Substitutions in a nanobody modelled against a DUF4032 protein

The target is a DUF4032 domain-containing protein from Verrucomicrobiales.

Target sequence: MPISQPPNAYAEFKAELDQILRHKWIVSEKEGKDVGFERALNEWAQNHRAEWRRHRNEKMARAKGAAAN

Starting nanobody, numbered sequentially along the chain: EVQLLESGGGLVQPGGSLRLSCAASGFTLSLFAMSWVRQAPGKGPEWVSGIAGSESITYYADSVKGRFTISRDNSKNTLYLQMNSLRAEDTAVYYCARQSQTPVSGDGFFDYRGQGTLVTVSS

Backbone model:
Amino acid sequence: MPISQPPNAYAEFKAELDQILRHKWIVSEKEGKDVGFERALNEWAQNHRAEWRRHRNEKMARAKGAAAN
Amino acid sequence: EVQLLESGGGLVQPGGSLRLSCAASGFTLSLFAMSWVRQAPGKGPEWVSGIAGSESITYYADSVKGRFTISRDNSKNTLYLQMNSLRAEDTAVYYCARQSQTPVSGDGFFDYRGQGTLVTVSS
């Protein structure tokens, strides 16, 4: 189902979902089995989310400043 | 068989509140990211909010931020949308949708949605 004119907030949600899915894939490869979304989500939220959010917020702030020029 | 069933819609005055429910069957809700999408008459689908996991990974479209709250109760396998301070422009059919777990390019990829529940905000 396509979304009409998706907002920036959806792009942020999808970007974070892509990170969680990437984490799931990496860990599943290492363990030789599908570890599942719930585990990947919990590990992401516990170990990686805060740093990822900080770096992304910094990049978004720089992009807005650059666009203002 | 995956099914999503929305309920809780109805006629409400501006400034009022409604809580939408989405009962999921055929899959475990906590294993997927979920979204609410709405479609006003004659318009394309508009993403409203998304949630992943029990830890409040939540996002909102600017048009509803601060007024709507997405949540879920995994023990009931049910997704919710609490809508406060409703406005006429919130009138739409609201769908819950399951986010695809397959890596894809592009916007708005959902693999399942419900039949929708109608919310009408009118004086």
């Amino acid at each position: 189902m396509p979304i009409s004119q998706p907002p920036n907030a959806y792009a942020e949600f999808k970007a974070e979902l892509d990170q969680i899915l990437r984490h799931k894939w990496i860990v599943s490869e290492k363990e030789g089995k599908d570890v599942g979304f719930e585990r990947a989500l919990n590990e992401w939220a516990q170990n990686h989310r805060a740093e990822w959010r900080r770096h992304r917020n910094e990049k978004m702030a720089r992009a807005k400043g650059a666009a203002a020029n | 068989e995956v099914q999503l069933l929305e309920s809780g819609g109805g006629l409400v005055q501006p400034g009022g509140s409604l809580r939408l429910s989405c009962a999921a069957s055929g899959f475990t809700l906590s294993l997927f990211a979920m979204s609410w999408v709405r479609q006003a008459p004659g318009k394309g689908p508009e993403w409203v909010s998304g949630i992943a996991g029990s830890e409040s990974i939540t996002y909102y479209a600017d048009s509803v931020k601060g007024r709507f709250t997405i949540s879920r109760d995994n023990s009931k396998n049910t997704l919710y949308l609490q809508m406060n301070s409703l406005r006429a422009e919130d009138t739409a059919v609201y769908y819950c949708a399951r986010q695809s777990q397959t890596p894809v390019s592009g916007d708005g990829f959902f693999d399942y949605r419900g039949q929708g529940t109608l919310v009408t905000v009118s004086s």

Every structure and binding effect described here is computed, and none has been measured.

Problem 1. Is any binding penalty predicted from F32Y?

Solution. Yes, a penalty, so the starting nanobody remains the working design. Binder Phe32, in CDR1, only grazes target Phe37, and tyrosine does the same. The substitution adds just a hydroxyl to the ring, and the contacts do not explain its cost.

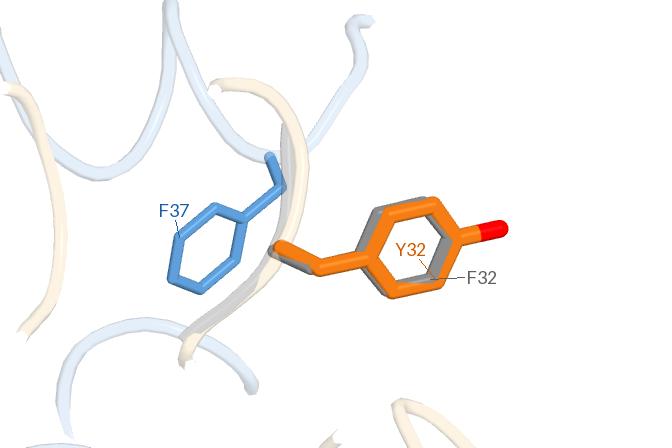
F32Y beside target Phe37, with the old side chain in gray, the new one in orange and the target in blue. These views use one predicted model apiece and draw its polar contacts as dashes; the text counts only contacts that most of the models share.

Problem 2. What does Q101V do to predicted binding?

Solution. It weakens it greatly, and the mutant is dropped. In CDR3, binder Gln101 rests against target Leu21 and Phe37; with valine, the nanobody cannot be placed reliably on the target. Valine might seem a match for those nonpolar residues, but it is short and branches near the backbone, so it probably lacks glutamine's reach.

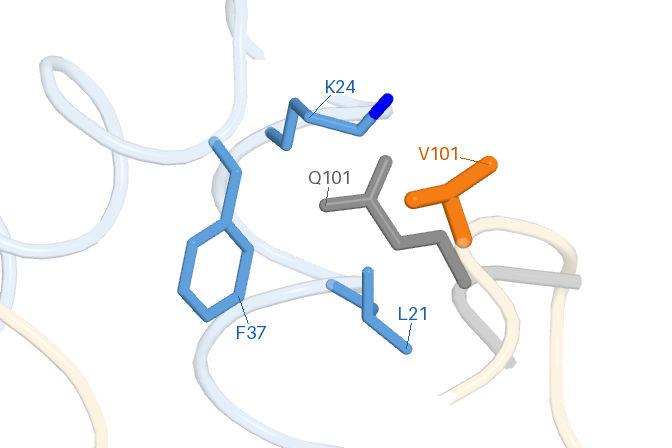
Q101V with target Leu21, Lys24 and Phe37.

Problem 3. In the model, does A33Y tighten or loosen the complex?

Solution. It loosens it severely, so alanine stays. Binder Ala33, in CDR1, sits against target Leu17, whereas the mutant has no well-defined binding mode. Where a methyl group already reaches the target, there is probably no room for an aromatic ring.

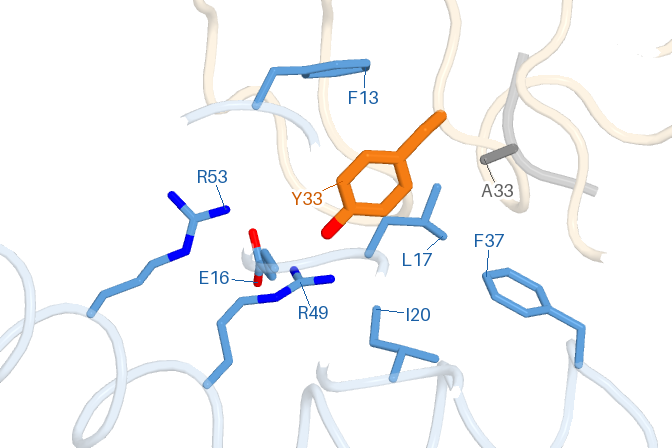
A33Y among target residues including Phe13, Leu17, Ile20 and Phe37.

Problem 4. Which word describes the predicted binding consequence of combining Y59I, Q101Y and G108L?

Solution. Decline, and a steep one; none is kept. In the working design, CDR2's Tyr59 lies against target Glu12 and Phe13 and hydrogen-bonds to target Glu16 and Arg53. In CDR3, Gln101 meets target Leu21 and Phe37, and Gly108 skims target Met1 and Pro2. The mutant yields no dependable complex. Isoleucine cannot make tyrosine's hydrogen bonds, and the other substitutions add bulk, but their effects cannot be separated.

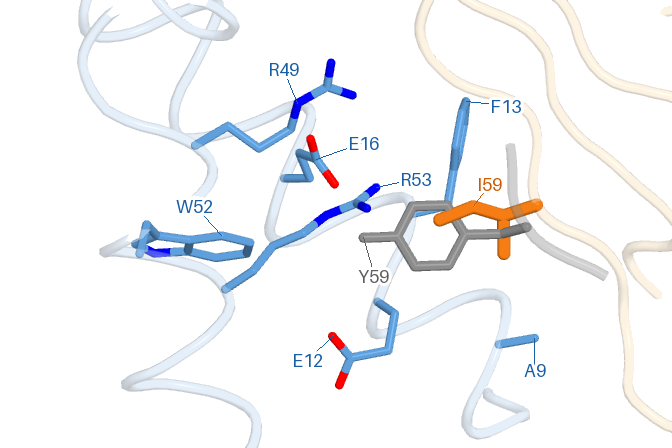
Y59I with target residues including Glu12, Phe13, Glu16 and Arg53.

Problem 5. Is G53F a predicted upgrade?

Solution. No, a major downgrade, and it is discarded. Binder Gly53, in CDR2, lightly touches target Leu41, and phenylalanine leaves the docking uncertain. The ring may crowd the target, or the loop may need a backbone shape that glycine adopts most easily.

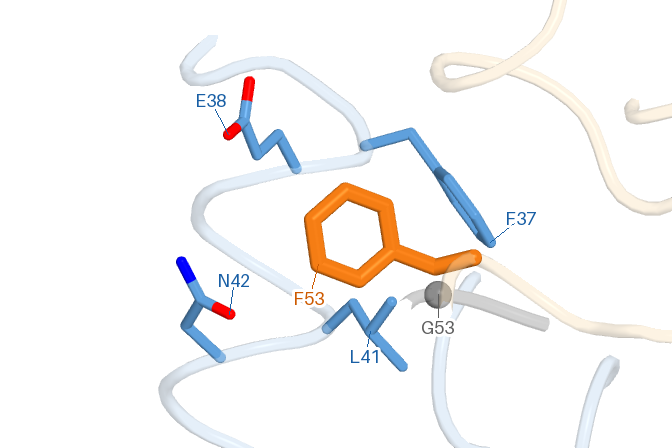
G53F with target Phe37, Glu38, Leu41 and Asn42.

Problem 6. Do Q101F, G106W and D107V together compromise modelled binding?

Solution. Yes, badly, and the working design stands. Of these CDR3 residues, only Gln101 has steady target partners, Leu21 and Phe37. With all three made hydrophobic, no convincing bound arrangement emerges. Extra nonpolar surface seems of little use without somewhere to fit, though no single substitution can be blamed.

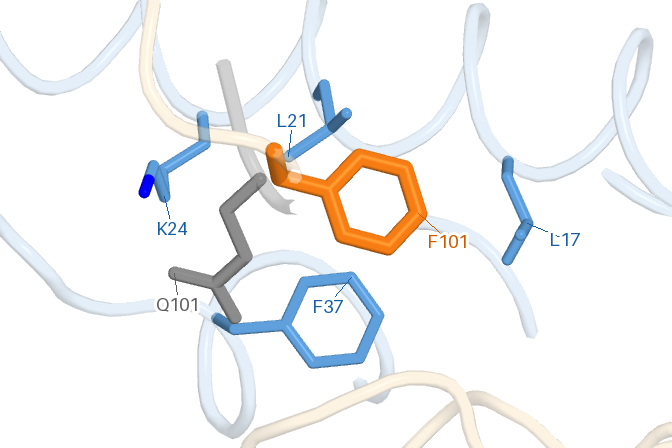
Q101F, overlaid on the working design's pose, with target Leu17, Leu21, Lys24 and Phe37.

Problem 7. Does Y59F carry any computed binding penalty?

Solution. Yes, a heavy one, so tyrosine stays. Phenylalanine retains the ring that binder Tyr59 lays against target Glu12 and Phe13, but lacks the hydroxyl that bonds to target Glu16 and Arg53. That small deletion is enough to leave the complex unresolved, which suggests that the polar tip matters in this charged patch.

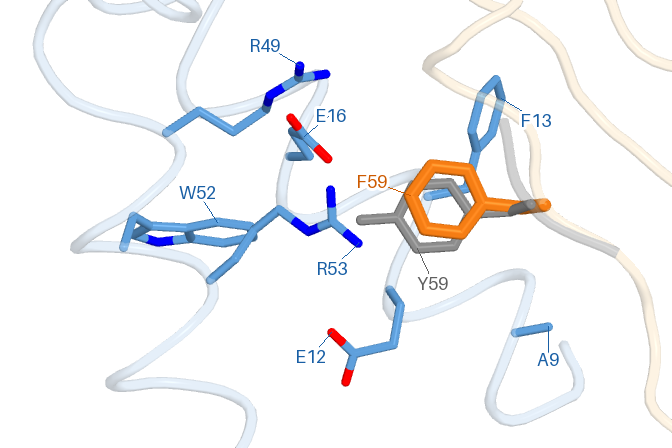
Y59F with nearby target residues, among them Glu12, Phe13, Glu16 and Arg53.

Problem 8. What is F32L expected to do to binding?

Solution. It is expected to weaken it sharply, and is set aside. Binder Phe32 has only marginal contact with target Phe37, yet the leucine mutant finds no reliable fit. Since tyrosine cost less, an aromatic ring here may help hold CDR1 in shape, a role that target contacts would not reveal.

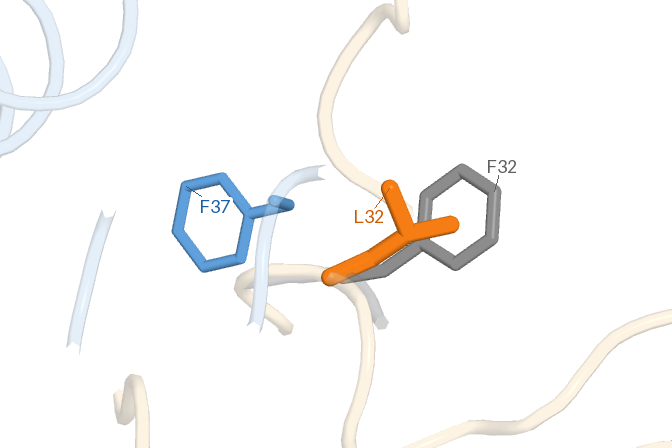
F32L beside target Phe37.

Problem 9. Does G50Y tighten or loosen the modelled complex?

Solution. It loosens it drastically, and glycine is retained. Binder Gly50, at the start of CDR2, just brushes target Phe13; with tyrosine, the nanobody's placement becomes doubtful. The absence of a side chain probably leaves space that the target's ring needs.

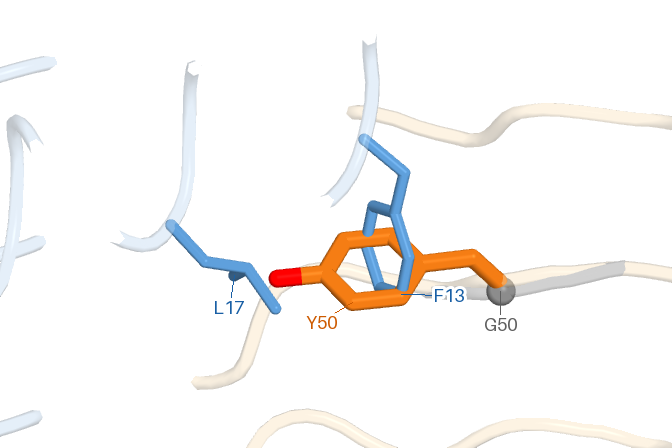
G50Y, overlaid on the working design's pose, with target Phe13 and Leu17.

Problem 10. What is the predicted binding consequence of I57R?

Solution. Decline, by a wide margin, so the mutant is dropped. Binder Ile57, in CDR2, leans on target Glu16 and Arg49, whose side chains offer nonpolar stretches as well as charges. Arginine could in principle pair with the glutamate, but no trustworthy complex appears. Repulsion from target Arg49, or the loss of compact packing, may be responsible.

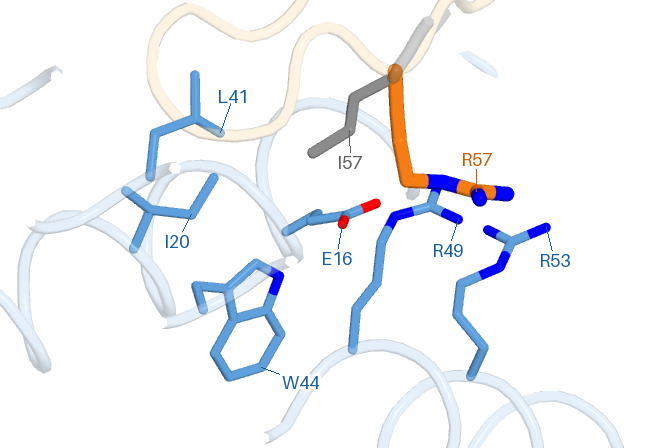
I57R, overlaid on the working design's pose, with target residues including Glu16, Arg49 and Arg53.

Problem 11. Is the combination of S56T, Q99I and G108D an upgrade in the model?

Solution. Yes, an upgrade, and all three enter the working design. In CDR3, Gln99 hydrogen-bonds to target Tyr10 and touches target Leu17; Ile99 gives up that bond and nestles against target Phe13 and Leu17. In CDR2, Thr56 grazes target Arg49, where Ser56 has no steady partner. Binder Asp108 skims target Met1, while Gly108 also skims target Pro2. A better hydrophobic match at position 99 is a plausible cause, but this mutant does not isolate it.

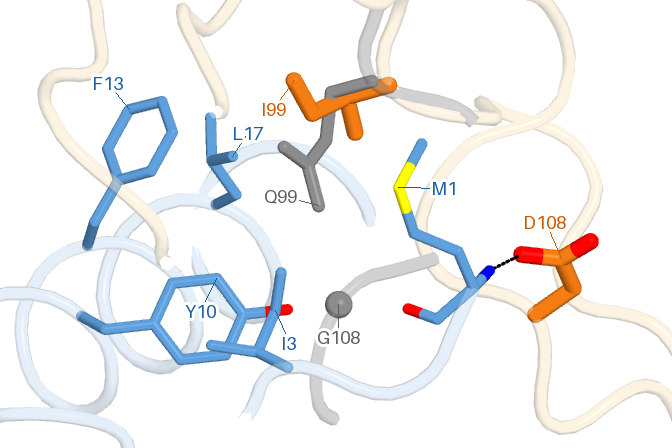
Q99I and G108D with target Met1, Ile3, Tyr10, Phe13 and Leu17.

Problem 12. Is predicted binding compromised by S35K, I51L and D108F together?

Solution. Yes, severely, and none carries forward. Binder Ser35 in CDR1 and Ile51 in CDR2 make glancing contact with target Phe13, as binder Asp108 does with target Met1. The mutant has no clear binding mode. A long, charged lysine could be hard to accommodate beside the target's ring, although the other substitutions may contribute.

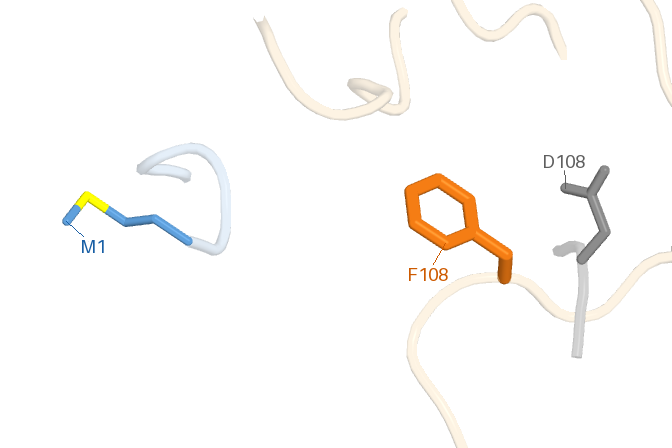
D108F beside target Met1.

Problem 13. Any predicted binding penalty from S54N?

Solution. None; it is a bonus, and Asn54 joins the working design. Neither serine nor asparagine at this CDR2 position holds a steady contact with the target, and binder Tyr59 even loses its hydrogen bond to target Arg53. The contacts do not account for the gain; an effect on loop shape is one possibility.

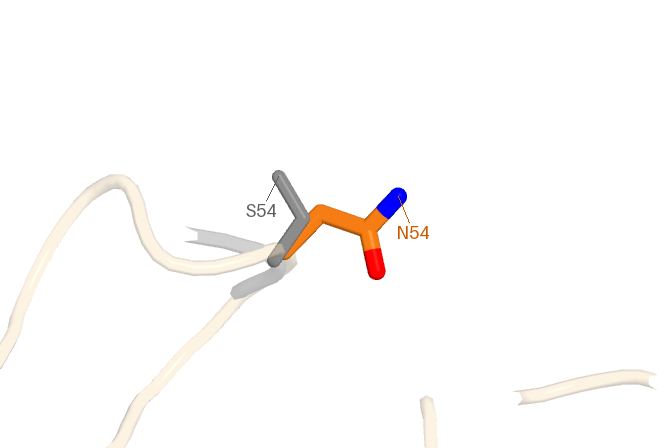
S54N, with no target residue near enough to be drawn.

Problem 14. What does S35Y do to computed binding?

Solution. It weakens it greatly, so serine stays. Binder Ser35 sits at the edge of target Phe13, and the tyrosine mutant cannot be docked with confidence. Taken with the earlier mutant containing lysine here, this suggests that the position has room only for a small side chain.

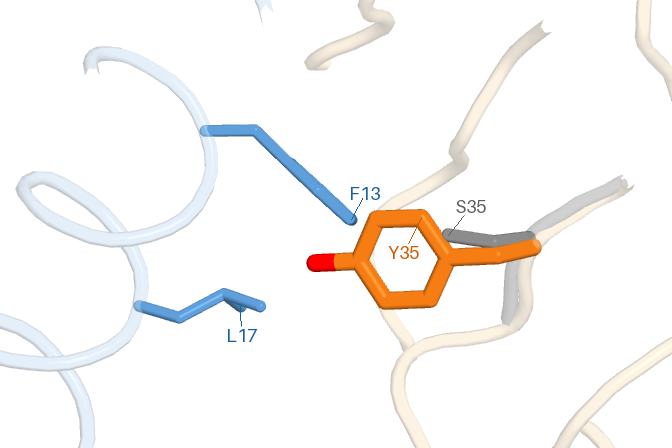
S35Y, overlaid on the working design's pose, with target Phe13 and Leu17.

Problem 15. Is the modelled complex tighter or looser with G50N?

Solution. Much looser, and the substitution is rejected. The light contact between binder Gly50 and target Phe13 gives way to a complex of uncertain geometry. Asparagine is considerably smaller than the tyrosine tried earlier, so even a modest side chain appears to be too much here.

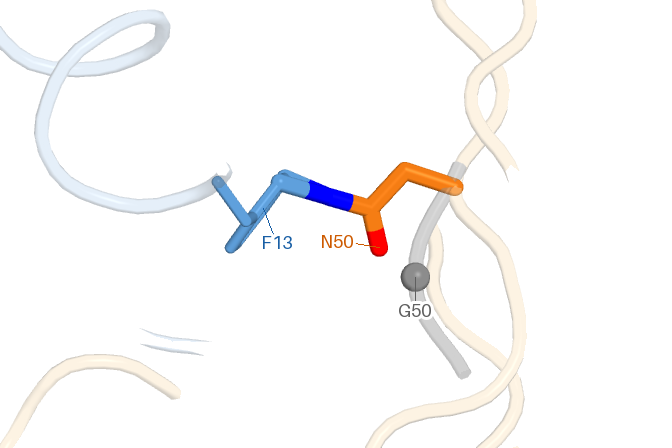
G50N beside target Phe13.

Problem 16. What word sums up the expected effect on binding of I51L, Y59I and F109W together?

Solution. Decline, a large one, and the working design is unchanged. Binder Leu51 grazes target Phe13 just as isoleucine does. In CDR3, Trp109 covers the same target residues as Phe109: Tyr10, Phe13, Lys14 and Leu17. Binder Ile59 still meets target Phe13, but trades target Glu12 for Ala9 and loses the hydrogen bond to target Glu16. Nearby, binder Thr56 gains target Leu41, and binder Ile57 exchanges target Arg49 for Phe13. Losing binder Tyr59 is the likeliest cause, given Y59F, but is not tested separately here.

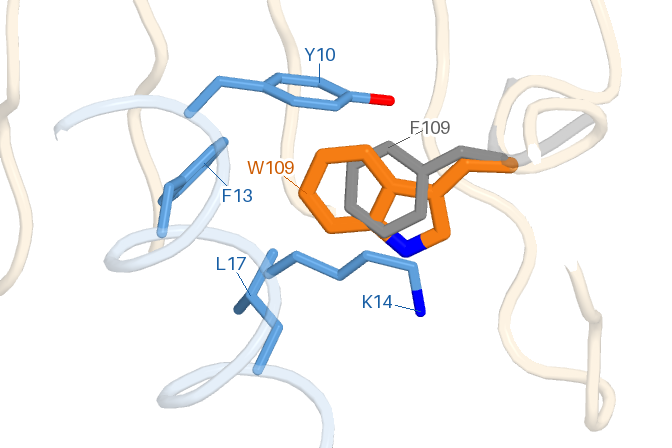
F109W with target Tyr10, Phe13, Lys14 and Leu17.

Problem 17. Does L31N count as a predicted upgrade?

Solution. Yes, and it is added to the working design. In CDR1, Leu31 presses a nonpolar side chain against the target's charged Glu38. Asn31 only brushes target Phe37 and Glu38, while neighbouring binder Ser30 gains a hydrogen bond to that glutamate. The smaller, polar residue may let the carboxylate reach a more suitable partner.

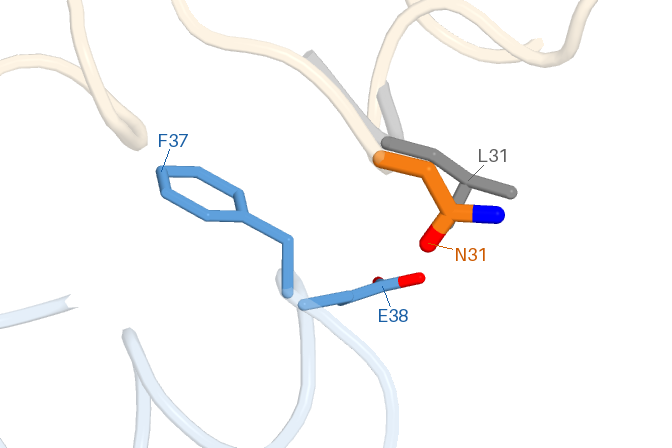
L31N with target Phe37 and Glu38.

Problem 18. Do S30E, N31F and M34L together compromise predicted binding?

Solution. Yes, they do, and these CDR1 substitutions are not kept. Binder Glu30 replaces serine's hydrogen bond to target Glu38 with a nearby like charge, and binder Phe31 puts nonpolar bulk back against that glutamate. Binder Leu34, like methionine, scarcely reaches target Phe13. Elsewhere, binder Gln101 loses a hydrogen bond to target Lys24, and binder Phe110 loses its packing against target Met1. Poor chemistry around the target's glutamate is a reasonable explanation, though the individual costs are unknown.

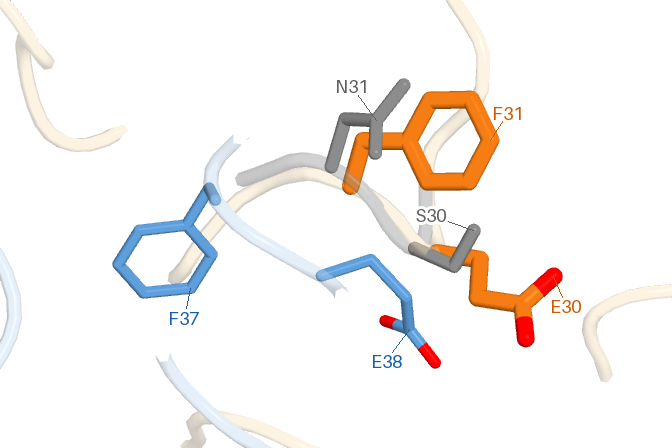
S30E and N31F with target Phe37 and Glu38.

The best design overall is the mutant from Problem 17, which carries L31N, S54N, S56T, Q99I and G108D and is predicted to bind far better than the starting nanobody.

Final sequence: EVQLLESGGGLVQPGGSLRLSCAASGFTLSNFAMSWVRQAPGKGPEWVSGIAGNETITYYADSVKGRFTISRDNSKNTLYLQMNSLRAEDTAVYYCARISQTPVSGDDFFDYRGQGTLVTVSS

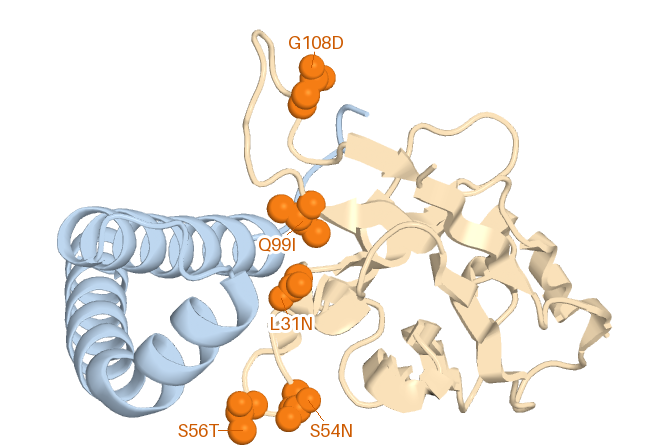
The whole final complex, with the target in pale blue, the binder in pale orange and the side chains that differ from the start as orange spheres.

The predictions favor a binder that covers the target's N-terminal loop and the helical face bearing Tyr10, Phe13 and Leu17 with largely nonpolar side chains. Binder Ala33, Ile99 and Phe109 lie on that helix, while binder Trp47 and Phe110 span helix and loop. The binder's framework residues Val37, Pro45 and Arg113 gather around target Met1, and Pro45 makes a backbone hydrogen bond to target Ser4. The framework residues and Phe110 are never varied, so their roles rest on the modelled structure alone.

Around this core, the predictions favor polar partners for the target's charges. Binder Tyr59 offers its hydroxyl to target Glu16 and, in the final model, once more to target Arg53. Binder Gln101 reaches target Leu21 and Phe37 while bonding to target Lys24. Binder Ser30 bonds to target Glu38 when a small polar residue sits at position 31. Isoleucine is preferred to arginine at binder position 57, and binder Phe32 and Asn54 are favored for reasons the contacts leave open.

The predictions argue against enlarging binder Ala33, Ser35, Gly50 or Gly53, stripping the hydroxyl from binder Tyr59, or replacing binder Gln101 with a hydrophobic residue. With less certainty, they also discourage placing negative charge or nonpolar bulk next to target Glu38.